Designing a minibinder against a MobA-like NTP transferase domain-containing protein

Target sequence: MIAAADCVLVLLAAGRSQRMGDVGSKLDEPFLGRPLGLHVAIALEDMPFRERVAIVGRAQCDYAAHGFTLIRNDDPAMGMSRSLALGVERARALEARGIVVALADMPRVTATHIYQLLDAADDADAIVASSDGRAPKPPAVFGAGRFDALLALEGDAGARAMVRAGKHVVTTPAELIDVDTPEELARLRELVHAPEVYTRVGRRVAAEG

Starting binder, 67 residues: NDDDEYSYERIQEYIELVYLIIFQLYYEGKYTPKNTMTLEDIKEMMRLVDEEGMEFEEAYREVVRRK

Co-folded model of the target and the binder:
Amino acid sequence: MIAAADCVLVLLAAGRSQRMGDVGSKLDEPFLGRPLGLHVAIALEDMPFRERVAIVGRAQCDYAAHGFTLIRNDDPAMGMSRSLALGVERARALEARGIVVALADMPRVTATHIYQLLDAADDADAIVASSDGRAPKPPAVFGAGRFDALLALEGDAGARAMVRAGKHVVTTPAELIDVDTPEELARLRELVHAPEVYTRVGRRVAAEG
Amino acid sequence: NDDDEYSYERIQEYIELVYLIIFQLYYEGKYTPKNTMTLEDIKEMMRLVDEEGMEFEEAYREVVRRK
Repeated sequence: MIAAADCVLVLLAAGRSQRMGDVGSKLDEPFLGRPLGLHVAIALEDMPFRERVAIVGRAQCDYAAHGFTLIRNDDPAMGMSRSLALGVERARALEARGIVVALADMPRVTATHIYQLLDAADDADAIVASSDGRAPKPPAVFGAGRFDALLALEGDAGARAMVRAGKHVVTTPAELIDVDTPEELARLRELVHAPEVYTRVGRRVAAEG
Repeated sequence: NDDDEYSYERIQEYIELVYLIIFQLYYEGKYTPKNTMTLEDIKEMMRLVDEEGMEFEEAYREVVRRK
């Protein structure tokens, strides 16, 4: 198993929000009293990573206040593969045994789930991705034996192939919500204010038992 | 016939129920790496419960035991 202390957390926060137009980053939109893009940073700030790295673009989120090292991706046309490469390069420079990749637009990700991913990461060749029952998605763990492959990626198709071949650790669909549009943000706000999800699930277990 | 006969909604229902078990184990300090569930583990639980009639919590324990 790869320990958190041997990993670099790579928080991807450089994406452009084309759905938000020219006014800024979706990560700066308020959600429960904080910028959307800060929720996952706060959730993971106490995990004992070797380093927490935020790959940033236009978002104004104050990741440094939460113990993150900032690396800027000034070329948004290069997309997620460039942001990921920057994180991998930093992890290699720190001699990390792996990376944890998280997206800033997934505000409900928890430290508990990240520990579950790490528990499934058995060795230097580990690939562990999240699943809500559908195709695998971030957050994901990559052992250092995968760093060269990650640096060689030229788009999203290769990354999808890698995570499809790995382990898929499940969590609730609500934890893996990613926000791309105002409608998705509104739906997330409704979900957070519906605590009966826990009660309904618990009641179903008792009724089936 | 694990992949095509289960809807995403049914798989997600199982995940929600398993997450309650996992959350309780964390709360009680009893969680171990064997308790972490993969999608393959969920599908095996679904087979044990839906096709063989095993009780849900028993199926969870059985899948964990096999690890």

The site centres on a target strand running from His168 to Thr172, with a loop carrying Asp132, Gly133 and Arg134 nearby and a helix bearing Thr112, Gln116 and Asp119. The binder meets it with its first helix, the following loop and the start of its second helix. All structures and effects here come from prediction, and real binding may differ.

Every substitution is in the binder. Each mutant is made from, and compared with, the best design so far, called the baseline.

With serine in place of Ile15, computed binding goes down sharply. This first-helix isoleucine packs against the target's Asp132, Val170 and Thr171, and without it the model cannot place the binder confidently. Serine is small and polar, and probably leaves a gap where a hydrophobic side chain joins the target's loop and strand.

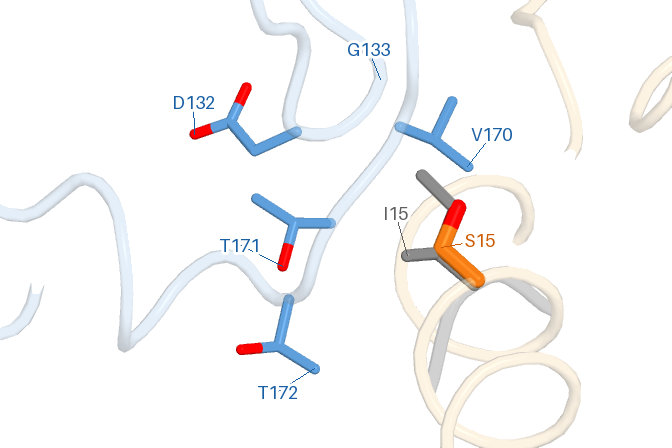
Serine in place of Ile15, laid onto the baseline pose near target Asp132, Val170 and Thr171, with the old side chain gray, the new one orange and target residues blue. Only one of the repeated predictions is pictured each time, with dashes for its possible hydrogen bonds; only those that persist from model to model count as bonds in the text.

Glycine in place of Thr36 and phenylalanine in place of Met37 send computed binding far down, leaving no reliable pose. In the baseline loop, Thr36 rests on target Gln116 and Val169, while Met37 makes a backbone hydrogen bond with target Val170. Glycine removes packing and adds flexibility, and the bulky ring could distort the loop; either may be responsible.

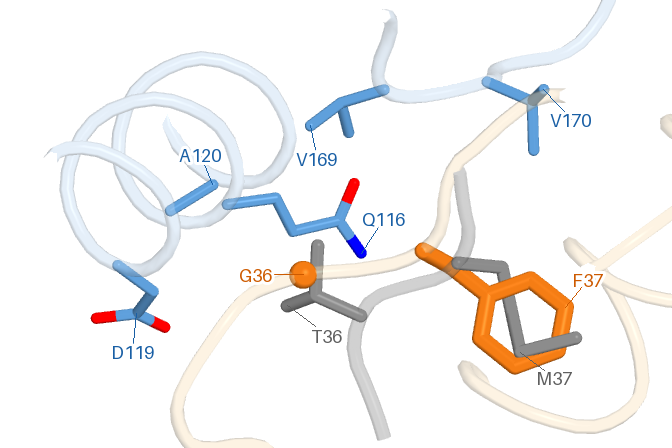
Gly36 and Phe37, laid onto the baseline pose near target Gln116, Val169 and Val170.

The next mutant has isoleucine in place of Leu17 and lysine in place of Leu39, and computed binding drops steeply. Its placement is uncertain. Leu17 of the first helix touches target Val201, while Leu39, opening the second, pairs its backbone with target His168 and packs on Val170. A charge beside that valine is a plausible cost, though not isolated here.

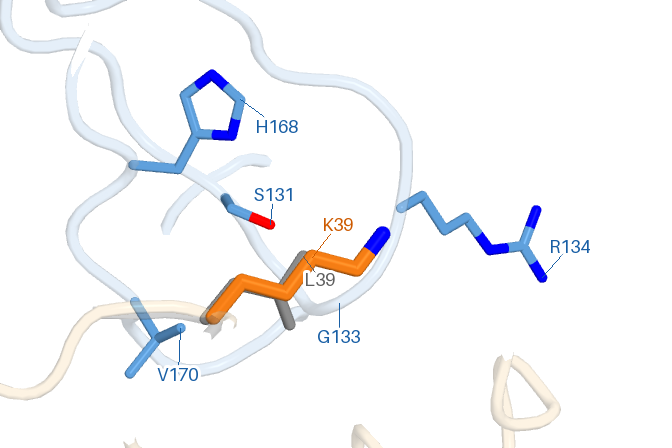
Lysine in place of Leu39, laid onto the baseline pose near target His168 and Val170.

Threonine in place of Ile15, leucine in place of Met37 and serine in place of Glu57 also bring computed binding down a long way, with no dependable pose. Glu57, in the third helix, has no steady target contact, whereas the other two sit at the target strand. Threonine is branched like isoleucine but shorter and more polar, so it may fill that space poorly.

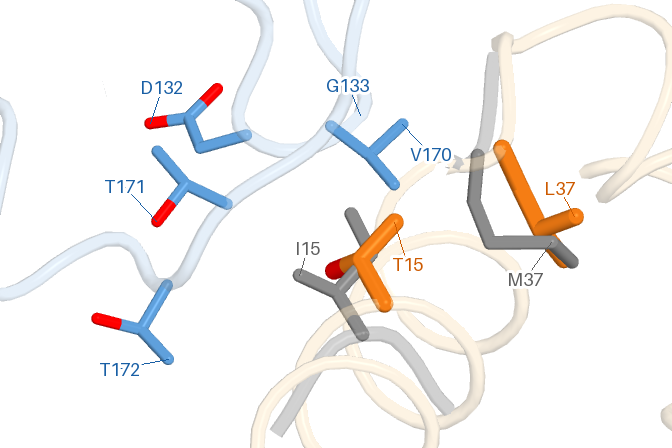
Thr15 and Leu37, with target Asp132, Val170 and Thr171.

With glutamate in place of Asp4 and isoleucine in place of Thr38, computed binding goes up. Position 4 makes no lasting contact before or after. In the loop, Thr38 only grazes target His168, Val169 and Val170, but isoleucine packs against His168 and Val169, and the pose shifts. A larger nonpolar side chain on the strand is the likelier explanation, although neither substitution is tested alone. This mutant becomes the baseline.

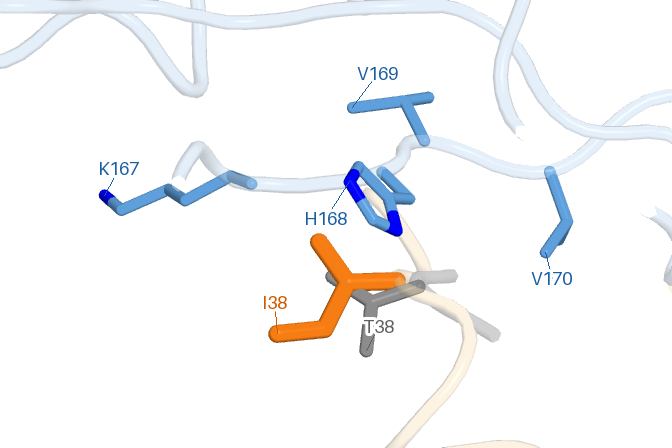
Isoleucine in place of Thr38, beside target His168, Val169 and Val170.

Alanine in place of Arg10, together with leucine in place of Pro33, takes computed binding down. Position 10, in the first helix, stays clear of the target. Pro33 lies against target Met1 and Asp119, and leucine keeps only Asp119. The binder's Tyr19 and Tyr31 gain hydrogen bonds to target Gln116, and Tyr19 reaches target Thr171, but these apparently do not compensate. Proline's stiffening of the loop may matter too.

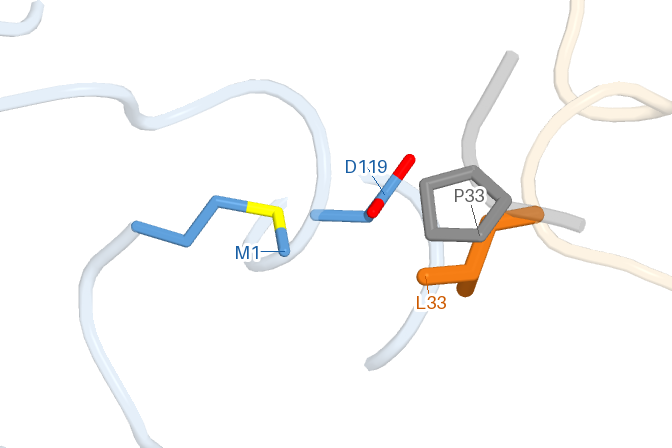
Leucine in place of Pro33, with target Met1 and Asp119.

Histidine in place of Tyr8 leaves computed binding about level. The tyrosine, early in the first helix, packs on target Gly133 and Arg134. Histidine loses Gly133, but still lies against Arg134 and adds a hydrogen bond to it, seemingly an even trade. The baseline keeps tyrosine.

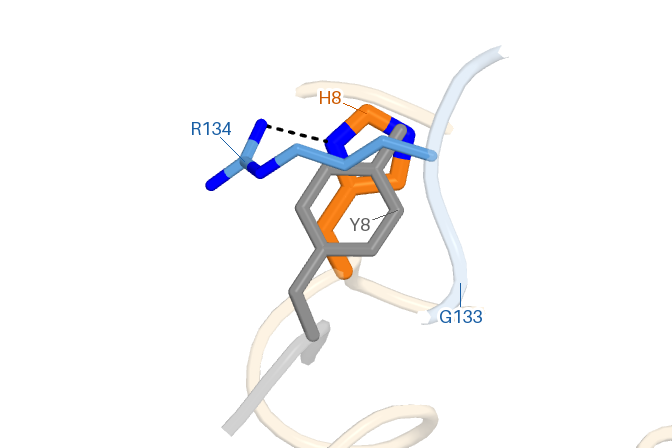
Histidine in place of Tyr8, with target Gly133 and Arg134.

For aspartate in place of Gln12, leucine in place of Tyr26 and serine in place of Thr36, computed binding goes down heavily, and no clear pose emerges. In the baseline, Gln12 hydrogen-bonds to the backbone of target Asp132 and touches Pro173, Tyr26 packs on target Thr112, and Thr36 on target Gln116 and Val169. All the replacements are smaller, and aspartate would bring negative charge near Asp132, so the loss may be shared.

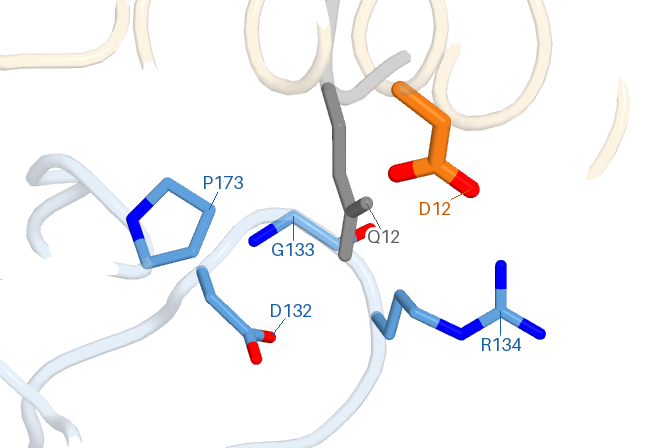
Aspartate in place of Gln12, near target Asp132 and Pro173.

Valine in place of Ile15 and serine in place of Met37 produce a large fall in computed binding, again without a trustworthy pose. Valine is hydrophobic but a carbon shorter, perhaps too short to span target Asp132, Val170 and Thr171. Serine could still make the backbone bond to Val170, though it may support the loop less well than methionine.

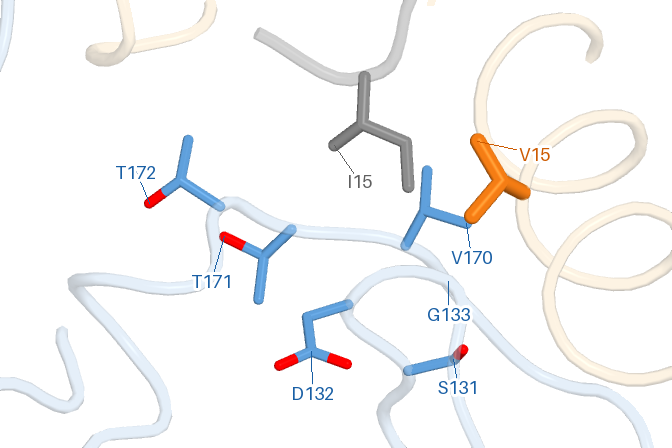
Valine in place of Ile15, laid onto the baseline pose near target Asp132, Val170 and Thr171.

When the binder carries isoleucine in place of Glu13, serine in place of Ile15 and valine in place of Ile42, computed binding is far lower. The model settles on no position for it. In the baseline, Glu13 touches target Ala206, and Ile42 of the second helix joins Ile15 on target Val170. Ser15 was damaging alone and could account for this result.

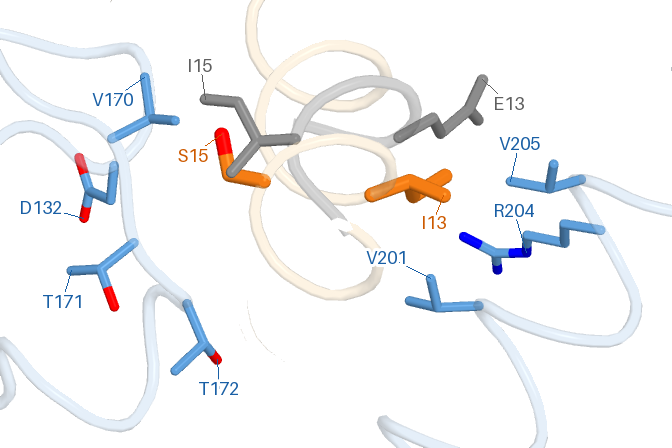
Ile13 and Ser15, with target Asp132, Val170, Thr171 and Val201.

Aspartate in place of Ser7, arginine in place of Leu17 and glutamate in place of Tyr27 raise computed binding. None of the new first-helix side chains steadily contacts the target, and position 17 gives up the contact with target Ala206 that leucine has in the baseline. Elsewhere, the binder's Glu5 gains a salt bridge with target Arg134. That may help, but the contacts do not show which substitution brings it about. All three pass into the new baseline.

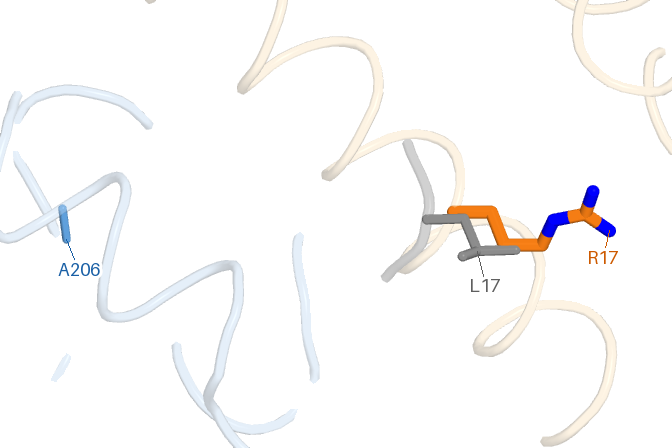
Arginine in place of Leu17, with target Ala206.

With glutamate in place of Tyr8, phenylalanine in place of Tyr19 and alanine in place of Leu39, computed binding goes down greatly. No convincing pose remains. The mutant removes the ring lying on target Gly133 and Arg134, the hydroxyl of the tyrosine on target Thr172, and most of the side chain that Leu39 sets on target Val170. Lost packing at either end is a reasonable suspect.

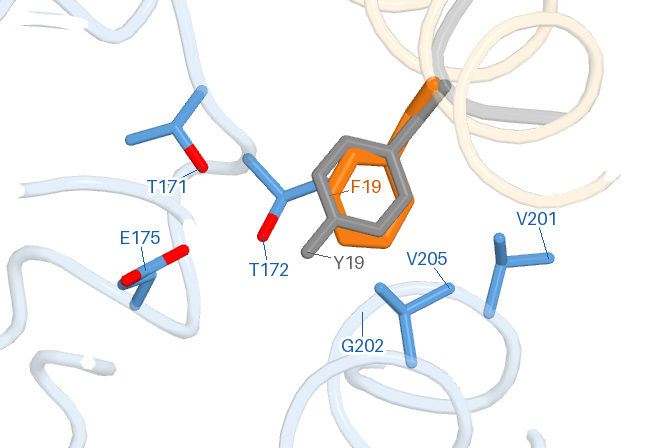
Phenylalanine in place of Tyr19, laid onto the baseline pose near target Thr171 and Thr172.

Tyrosine in place of Glu5, histidine in place of Ile15 and asparagine in place of Ile42 push computed binding far down, and the pose becomes unreliable. Tyrosine cannot replace the salt bridge to target Arg134. The other substitutions put polar groups where isoleucines cover target Val170, which probably suits that nonpolar surface badly.

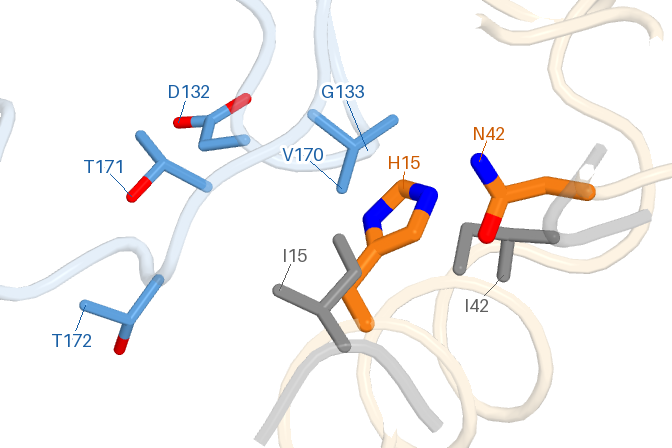
His15 and Asn42, with target Asp132, Val170 and Thr171.

Aspartate in place of Tyr8 and glutamine in place of Ile38 cause a steep decline in computed binding. Asp8 touches target Arg134 and forms a salt bridge with it, but loses Gly133, and the Glu5 bridge disappears. Gln38 packs on target Lys167 and His168, leaving Val169, while the binder's Phe23 picks up target Val197. One salt bridge seems merely to replace another, at the price of ring and hydrophobic packing.

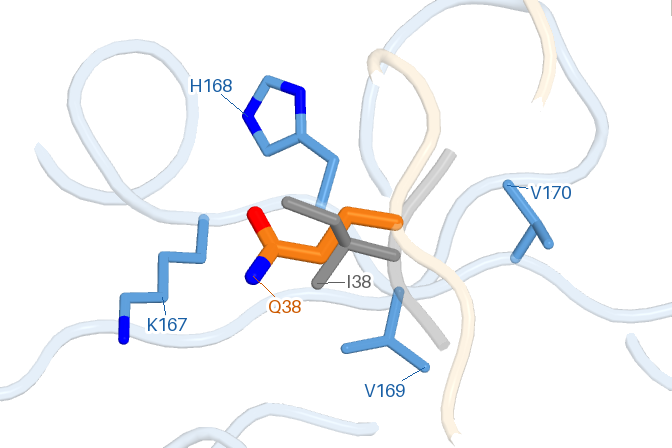
Glutamine in place of Ile38, beside target Lys167, His168 and Val169.

Pairing valine in place of Ile15 with alanine in place of Leu39 lowers computed binding drastically and leaves the binder's position in doubt. Both original side chains pack on target Val170, and both replacements are shorter. Nonpolar character without enough reach appears insufficient here.

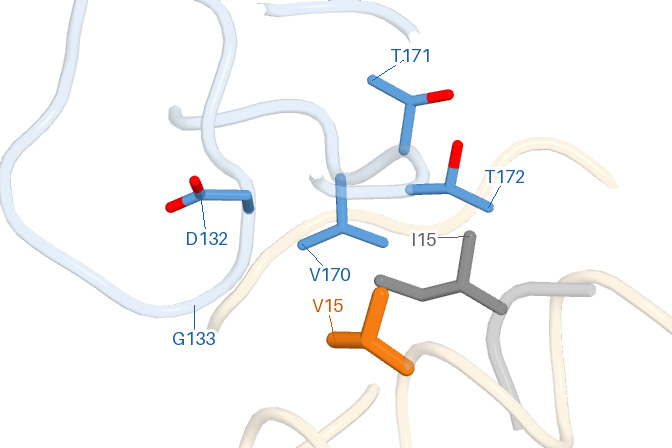
Valine in place of Ile15, with target Asp132, Val170 and Thr171.

Given glutamine in place of Tyr19, computed binding goes up. Both side chains pack on target Thr172 from the middle of the first helix, so the contacts do not explain the gain. A slimmer, flexible polar side chain may fit beside the threonine more easily than a ring. The baseline now includes Gln19.

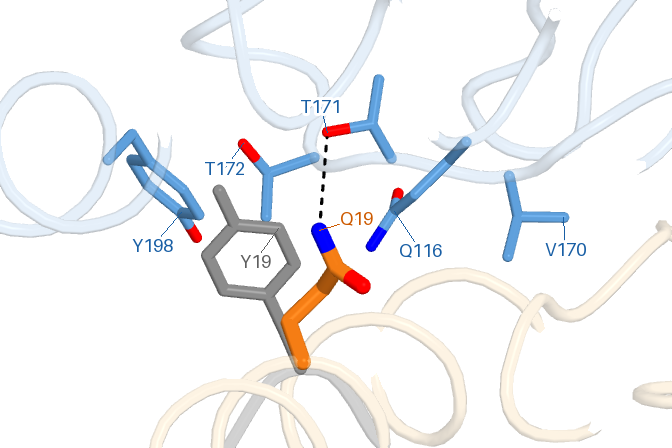
Glutamine in place of Tyr19 near target Thr171 and Thr172, with the old binder laid onto the new pose.

Isoleucine in place of Gln12, isoleucine in place of Pro33 and valine in place of Ile42 move computed binding down. Ile12 still touches target Pro173 but cannot hydrogen-bond to the Asp132 backbone. Ile33 retains target Met1 and Asp119, and Val42 retains target Val170. The missing hydrogen bond is the clearest change, though a looser loop or thinner packing could contribute.

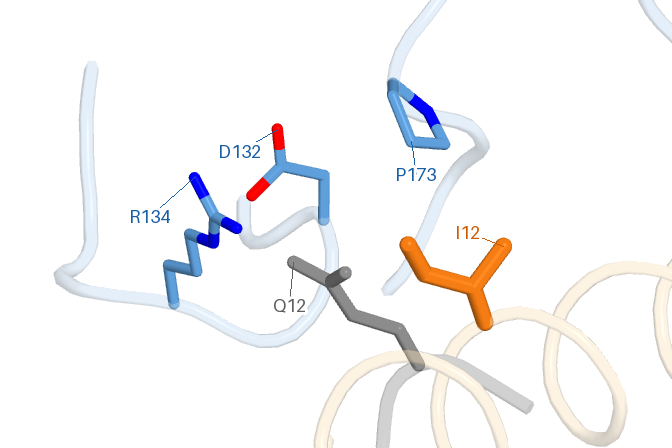
Isoleucine in place of Gln12, near target Asp132 and Pro173.

With arginine in place of Tyr8, arginine in place of Gln19 and glycine in place of Thr36, computed binding goes down markedly. Arg8 sets a positive charge against target Arg134, the Glu5 salt bridge is lost, and Gly36 no longer holds target Gln116 or Val169. Arg19 packs on target Thr171 and Thr172 and bridges to Glu175, and the binder's Glu16 gains contact with Thr172. Repulsion and lost loop packing probably outweigh these additions.

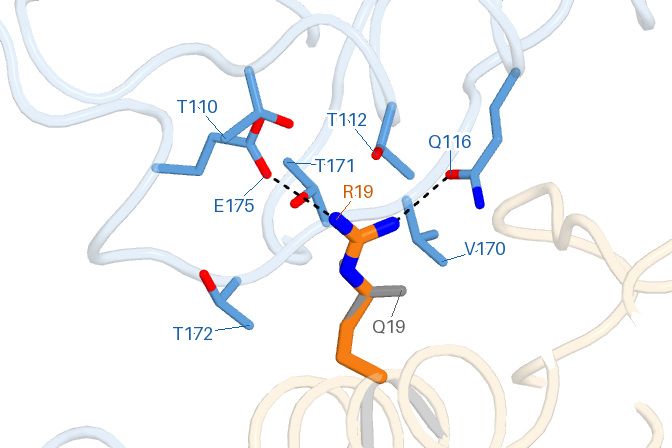
Arginine in place of Gln19 near target Thr171, Thr172 and Glu175, with the old binder laid onto the new pose.

The best design overall is the baseline carrying Glu4, Asp7, Arg17, Gln19, Glu27 and Ile38. Its computed binding is far above that of the starting binder, and its interface is predicted with confidence.

Final sequence: NDDEEYDYERIQEYIERVQLIIFQLYEEGKYTPKNTMILEDIKEMMRLVDEEGMEFEEAYREVVRRK

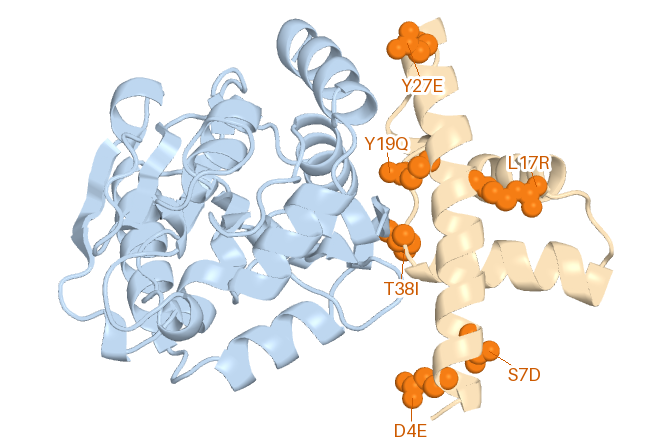
The whole final complex, with the target pale blue, the binder pale orange and side chains that differ from the start as orange spheres.

The predictions favor a binder that pairs its backbone with the target strand, through Met37 to Val170 and Leu39 to His168, and covers that strand with substantial hydrophobic side chains. Ile15, Leu39 and Ile42 gather on target Val170, with Ile38 on His168 and Val169. Every mutant that replaces Ile15 has far lower computed binding, although only serine is tested alone. Smaller or polar residues at the other three positions also accompany losses, always alongside other substitutions.

At the target's loop, the predictions favor a ring at position 8, either tyrosine or histidine, an acid at position 5 for Arg134, and glutamine at position 12 for the Asp132 backbone. Glutamine is preferred to tyrosine at position 19, beside target Thr172. The final design is completed by Phe23 and Tyr26 on target Val201, Tyr26 on target Thr112, a hydrogen bond from Tyr31 to target Asp119, and the loop packing of Pro33 and Thr36. The changes to avoid, on these predictions, are trimming the side chains around target Val170, putting glycine at position 36, placing positive charge against target Arg134, and giving up close packing for a new salt bridge.